# Changing a nanobody against a MoaD family protein

The starting design is a nanobody of 117 residues that sits against the strands and neighbouring loops of its target, a MoaD family protein from Methanosarcinaceae. Every structure and binding outcome described here is computed rather than measured.

Target sequence: MANVKVKLFANLREIAQTSSLSLTGDSVKEVLLSLTEQYPALKELVFEAGTDAKLCGYINVFLNGNNIKHMEGLETVLSDDDELGIFPPVSGG

Starting nanobody: QVQLQESGGGLVQAGGSLRLSCAASGSIDDNFLLGWYRQAPGKQRELVAVIHRDYLQYADSVKGRFTISRDNAKNTVYLQMDSLRPEDTAVYYCNAVDLSDSFAEYWGQGTQVTVSS

This is the structural model for those sequences.
Amino acid sequence: MANVKVKLFANLREIAQTSSLSLTGDSVKEVLLSLTEQYPALKELVFEAGTDAKLCGYINVFLNGNNIKHMEGLETVLSDDDELGIFPPVSGG
Amino acid sequence: QVQLQESGGGLVQAGGSLRLSCAASGSIDDNFLLGWYRQAPGKQRELVAVIHRDYLQYADSVKGRFTISRDNAKNTVYLQMDSLRPEDTAVYYCNAVDLSDSFAEYWGQGTQVTVSS
């Protein structure tokens, strides 16, 4: 399993009370599942309601500078020392 | 190393317009995610708009009224704010994230926008 640094941006930092953490997983999906298990309040921001099989439509997840929407999405394979940046959906107040 | 400096804030009446500028002192390329945030007194800082290459996203509260844009020749990011409302009163911060350099993040000092009724 790959050791991956996950960086959280915008209001995700306040919800998780941290700006970064290390997680393990072989795919983006596995790492995001671990993230949302550790911080359940993030689940509805990361995954569509009622599922862990589909990203919320407005979230942006970057792997080493590339949006995973232009790769294999949740099935994108991870390697050791990969970095994920997670930007939440932008919502009005 | 990037430094950001905002300008263009001020006092404006409701319904008016302002254009904020964020000048970068350093190289900003297509791998930067650029954005504007705001923080009203007693509230948390919130994301207003982001731009990365051809991707644009806005907070619902500002859609149709605010426009983020970038001038690569001037190394500057703009926020055009139209149809301003008193609830838009806040300190506005420019933000840049280098997506290719471990998500290095840079903030400006902020510029005050005050919208009077």

Numbering runs sequentially along each chain, without an antibody scheme. The binder's L33 in CDR1 and V97, L99 and F103 in CDR3 cover an aromatic patch formed by target F9, F62 and F87. Beside it, binder S102 hydrogen-bonds to target K7 and E83, and binder E105 forms a salt bridge with target R13. CDR2 lies against target N60, F62 and V90, while the framework touches target A10 and E14. All changes are made in the binder.

1. What does Y55E do in CDR2? It is predicted to improve binding greatly. The tyrosine rests against target N60, whereas the glutamate forms a salt bridge with target K69 and a hydrogen bond with target H70. Binder F103 also gains contact with target F87. An acid probably suits this polar, positively charged edge better than a ring does, and the mutant becomes the running best.

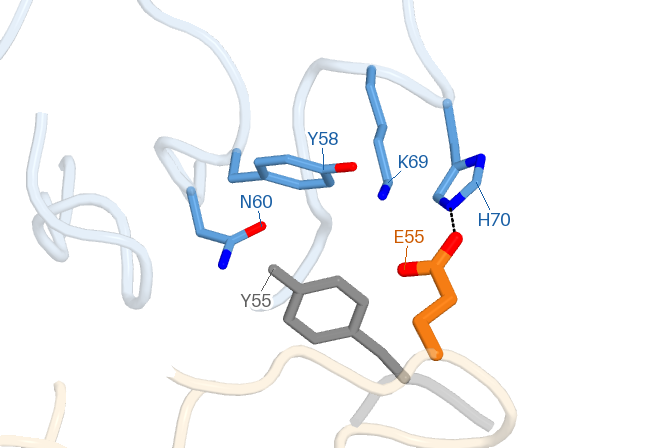
Y55E is shown with target Y58, N60, K69 and H70, with the old side chain in gray, the new one in orange and target residues in blue. These views use one predicted model apiece and draw its polar contacts as dashes; some don't hold up in repeat predictions, and the text doesn't count them.

2. How does D54E fare next door? Predicted binding stays about the same. Neither acid makes a lasting contact with the target, so the extra length seems to have nothing to reach. The running best keeps D54.

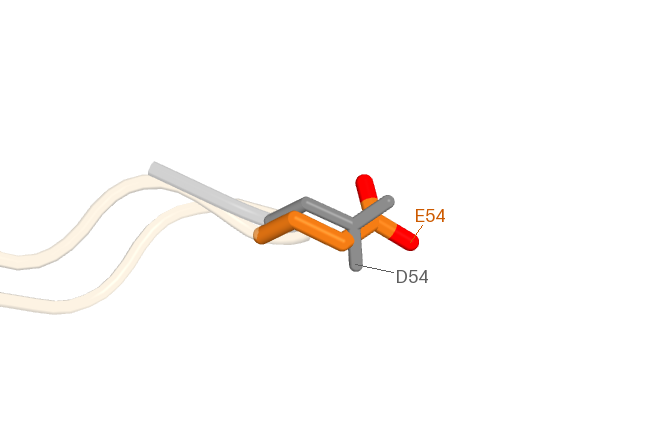
D54E is shown with no target residue close enough to draw.

3. What follows from E105K in CDR3? This mutant is predicted to impair binding severely. Lysine still lies against target F9, but the salt bridge with target R13 gives way to two positive charges close together, the likely cause. Binder V97 also loses contact with target F87. E105 stays.

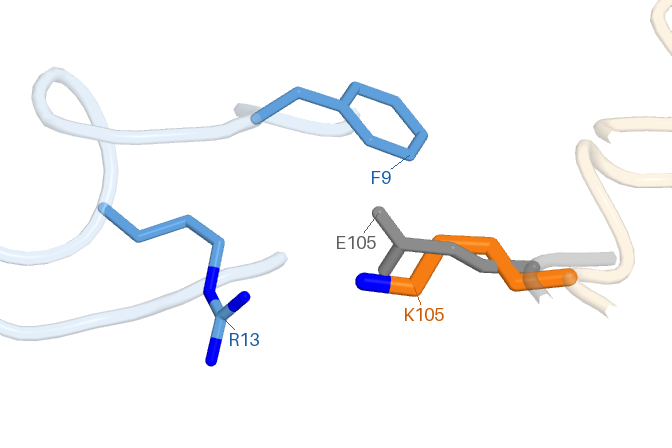
E105K is shown with target F9 and R13.

4. What about S100P/F103R? The pair is predicted to impair binding greatly and is dropped. Beforehand, S100 only grazes target G65, while F103 nestles among target K7, F9, F62, E83, L84, G85 and F87. The mutant cannot be placed reliably, so its contacts are unknown. A charge in that largely nonpolar site could be costly, and proline could distort the loop, but the two effects cannot be separated.

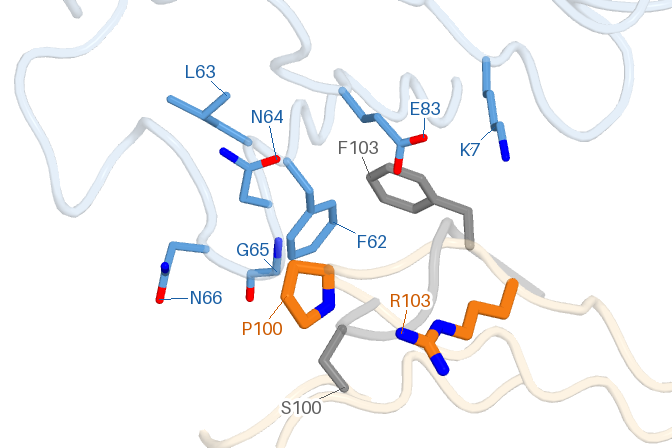
S100P/F103R is laid onto the earlier design's pose, near target K7, F62, N64, G65, N66 and E83.

5. How does L33Y/H52V compare with the running best? It is predicted to improve binding, and both changes carry forward. Tyrosine keeps the leucine's contact with target F87, while valine mostly gives up the histidine's contact with target F62. Binder R53 and Q57 gain hydrogen bonds to the backbone of target G65 and V90, respectively, as bonds from binder E55 to target H70 and binder Q57 to target N60 disappear. The pair may let CDR2 settle more favorably.

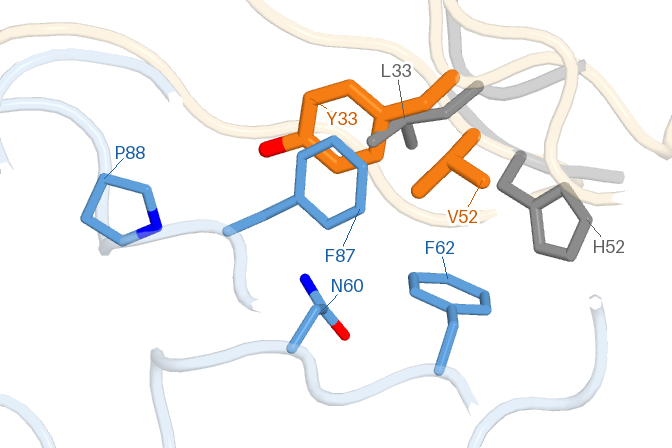
L33Y/H52V is shown with target N60, F62, F87 and P88.

6. What happens with Y33L/R53Y? Together they are predicted to impair binding sharply, and neither is kept. Leucine touches target F62 as well as F87, but Y53 loses the arginine's hydrogen bond to the backbone of target G65 and finds no steady partner. Either losing the ring at 33 or adding one at 53 could contribute.

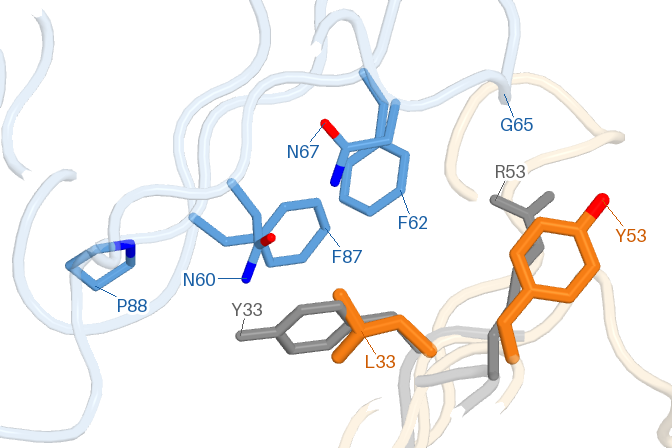
Y33L/R53Y is shown with target N60, F62, G65, N67, F87 and P88.

7. Where does R53N/S102N/E105W lead? It is predicted to impair binding greatly and is set aside. The old residues supply hydrogen bonds to target G65, K7 and E83 and the salt bridge to target R13. No dependable arrangement emerges for the mutant. Tryptophan cannot replace that charge pairing, which may be part of the reason.

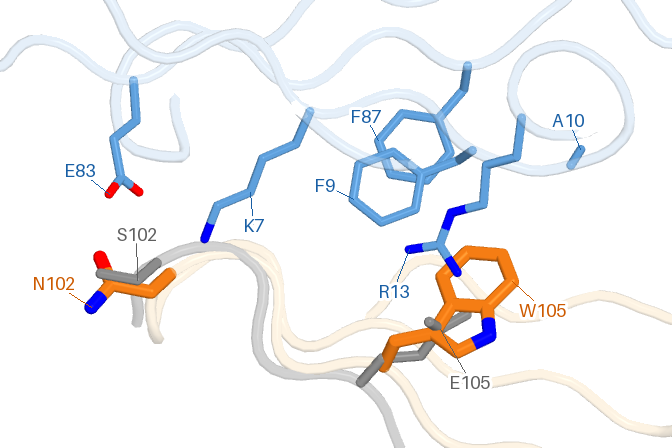
The S102N and E105W changes are shown with target K7, F9, A10, R13, E83 and F87.

8. What does shortening an acid with E105D do? It is predicted to impair binding. Aspartate retains both the contact with target F9 and the salt bridge with target R13, but binder Q57 and L99 lose their hydrogen bonds to the backbone of target V90 and G65. The shorter side chain may shift the binder to keep the charges paired. The running best retains glutamate.

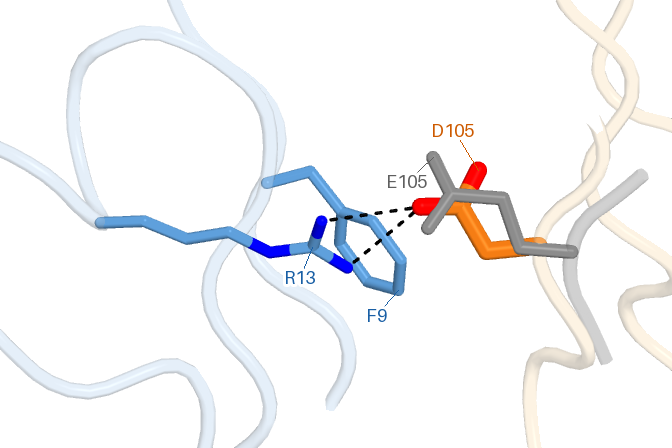
E105D is shown with target F9 and R13.

9. How does R53G/S100R/D101N turn out? This mutant is predicted to improve binding and becomes the running best. Glycine gives up the hydrogen bond from R53 to target G65. Where S100 has no steady partner, R100 lies against target G65 and hydrogen-bonds to target N66. Position 101 makes no lasting contact before or after. The new arginine is a plausible source of the gain, though no mutant tests it alone.

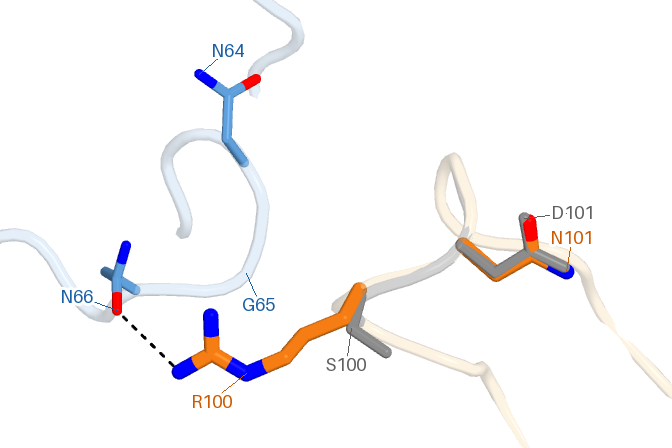
The S100R and D101N changes are shown with target N64, G65 and N66.

10. What does Y33L do by itself? The change is predicted to impair binding, so Y33 stays. Leucine keeps the contact with target F87 and adds target F62, yet binder E55 loses a hydrogen bond to target N60, and binder Q57 loses those to the backbone of target Y58 and V90. Tyrosine may therefore help by holding CDR2 in position.

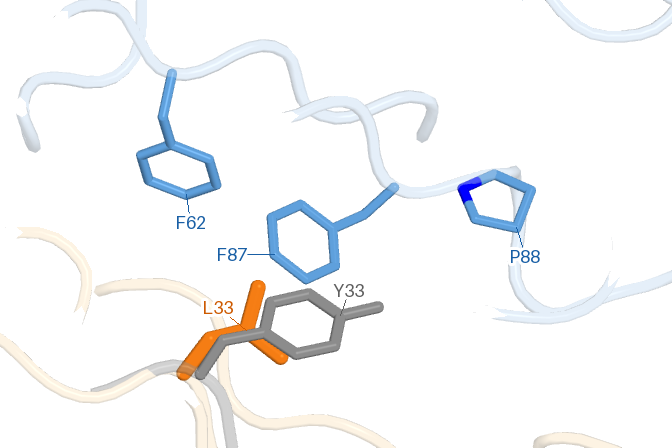
Y33L is shown with target F62, F87 and P88.

11. What comes of A59S/V97L? It is predicted to impair binding severely and is not kept. Position 59 still only brushes target V90 and S91, and position 97 still meets target F9 and F87. Elsewhere, binder E55, R100 and E105 lose contacts with target N60, G65 and F9, respectively. The larger leucine may wedge the surfaces apart, although the serine could share the blame.

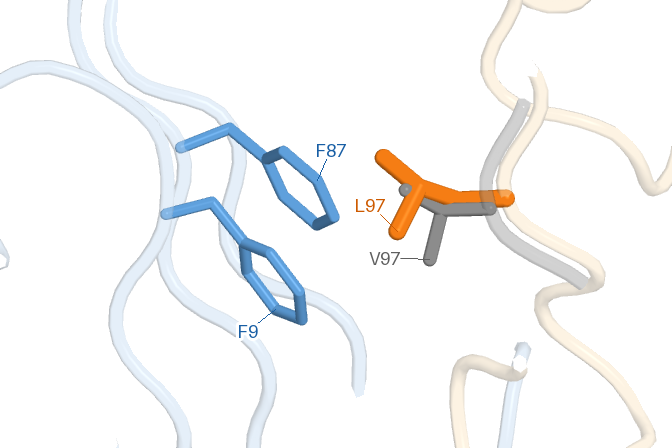
The V97L change is shown with target F9 and F87.

12. And Q57L/V97I? This pair is predicted to impair binding greatly, leaving the running best unchanged. L57 touches target V90 but lacks the glutamine's hydrogen bonds to the backbone of target Y58 and V90, along with its packing against Y58. Isoleucine keeps the valine's contacts with target F9 and F87, while binder V50 loses target V90. Both the missing bonds and the added bulk at 97 may matter.

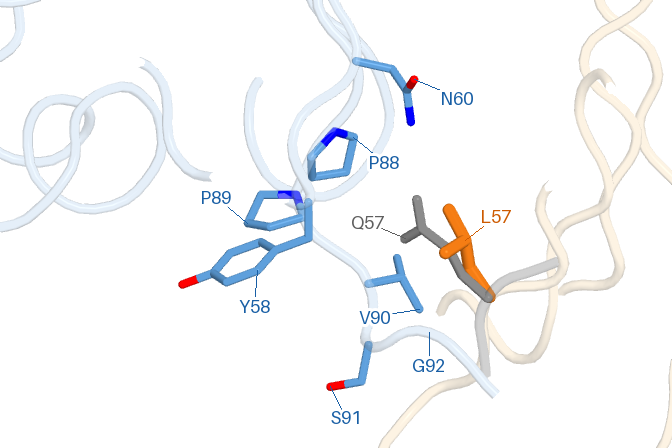
The Q57L change is shown with target Y58, N60 and P88 through G92.

13. What is the effect of L99M? It is predicted to impair binding, and L99 remains. Methionine makes the same contacts with target F62 and F87 and the same backbone hydrogen bond with target G65, so the local contacts do not explain the result. Binder E55 loses its bond to target N60, and binder R100 its packing against target G65, which suggests a small shift.

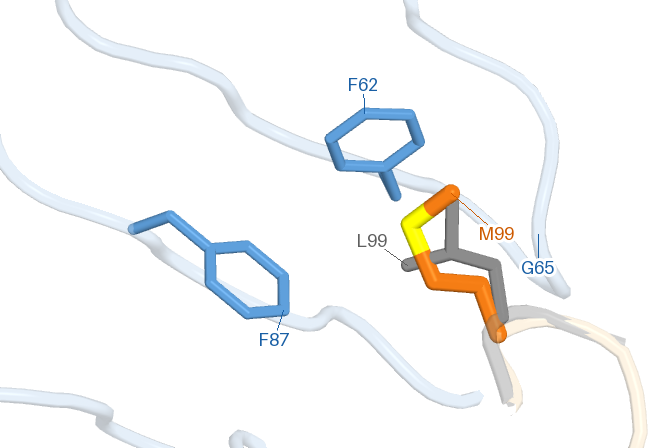
L99M is shown with target F62, G65 and F87.

14. How does Y33R/L99T/E105V fare? The combination is predicted to impair binding heavily and is discarded. R33 still meets target F87, but T99 loses that ring while staying against target F62 and G65. V105 has no salt bridge with target R13 and hardly reaches target F9, and binder R100 loses its bond to target N66. Poorer aromatic coverage and the lost charge pair probably add up.

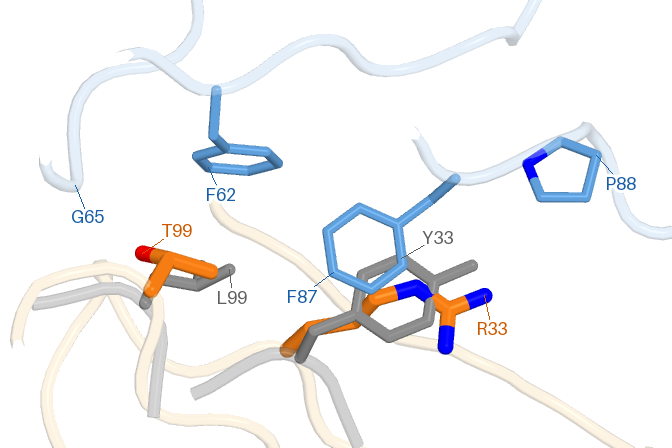
The Y33R and L99T changes are shown with target F62, G65, F87 and P88.

15. What results from Q57N/R100D/F103G? It is predicted to impair binding greatly, and none of it carries forward. The old residues engage target Y58 and V90, target G65 and N66, and the aromatic patch, respectively. The mutant's placement is too uncertain to assign contacts. Removing the F103 ring is a likely contributor, though it comes with two other changes.

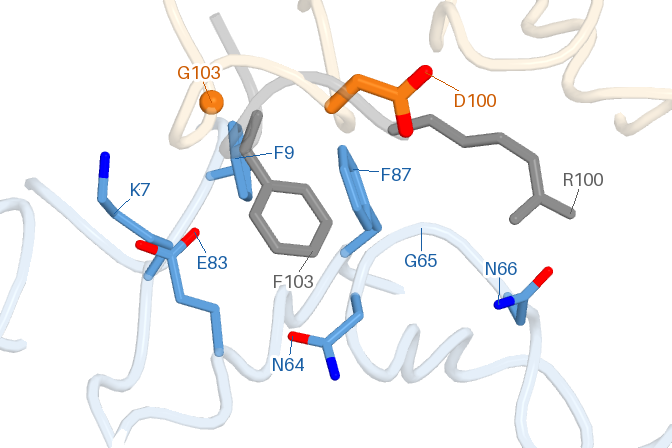
The R100D and F103G changes are shown with target K7, F9, N64, G65, N66, E83 and F87.

16. What does Q57N do alone? It is predicted to impair binding, though less than the preceding triple change. Asparagine still touches target V90 but loses the packing against target Y58 and both hydrogen bonds to the target backbone. Its amide, on a chain one carbon shorter, apparently cannot reach. Q57 stays.

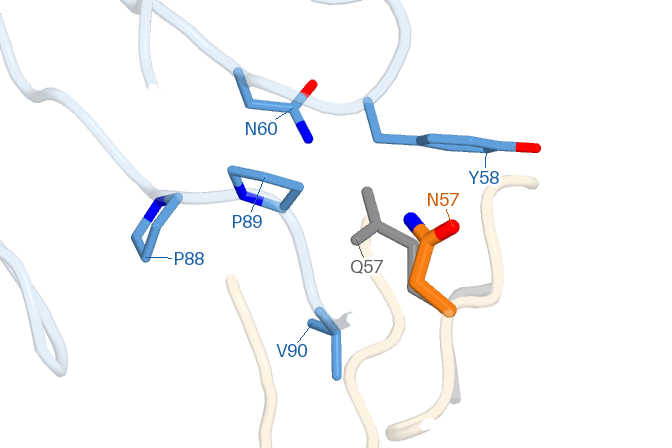
Q57N is shown with target Y58, N60, P88, P89 and V90.

The best design overall carries L33Y/H52V/R53G/Y55E/S100R/D101N. These changes are predicted to improve binding greatly over the start, and the interface is modelled with confidence.

Final nanobody: QVQLQESGGGLVQAGGSLRLSCAASGSIDDNFYLGWYRQAPGKQRELVAVIVGDELQYADSVKGRFTISRDNAKNTVYLQMDSLRPEDTAVYYCNAVDLRNSFAEYWGQGTQVTVSS

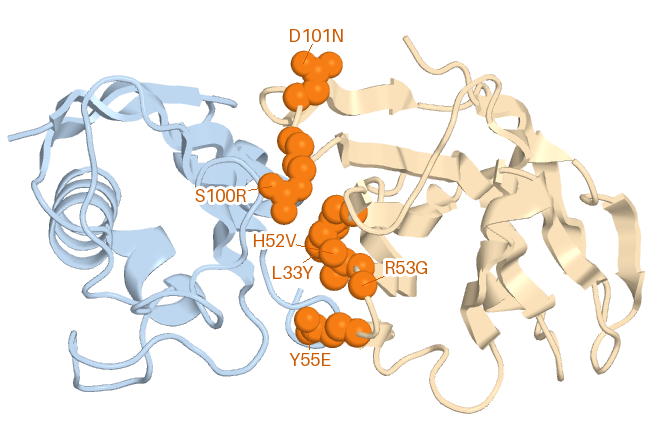
The whole final complex is shown with the target in pale blue, the binder in pale orange and the side chains that differ from the start as orange spheres.

Against this target, the predictions favor a closely fitted hydrophobic cover over target F9, F62 and F87, supplied by binder Y33, V97, L99 and F103. Single changes support tyrosine over leucine at 33 and leucine over methionine at 99. The case for a small side chain at 97 and a ring at 103 rests on combined changes.

Around that patch, they favor polar side chains with the right charge and reach: glutamate at binder 55 for target K69, glutamate at binder 105 for target R13, and glutamine at binder 57 for the backbone of target Y58 and V90. Binder R100 and S102 add hydrogen bonds to target N66 and E83, though neither is tested alone. The predictions argue against placing a positive charge beside target R13 or shortening binder 57 or 105 and, less certainly, against enlarging binder 97 or removing the ring at binder 103.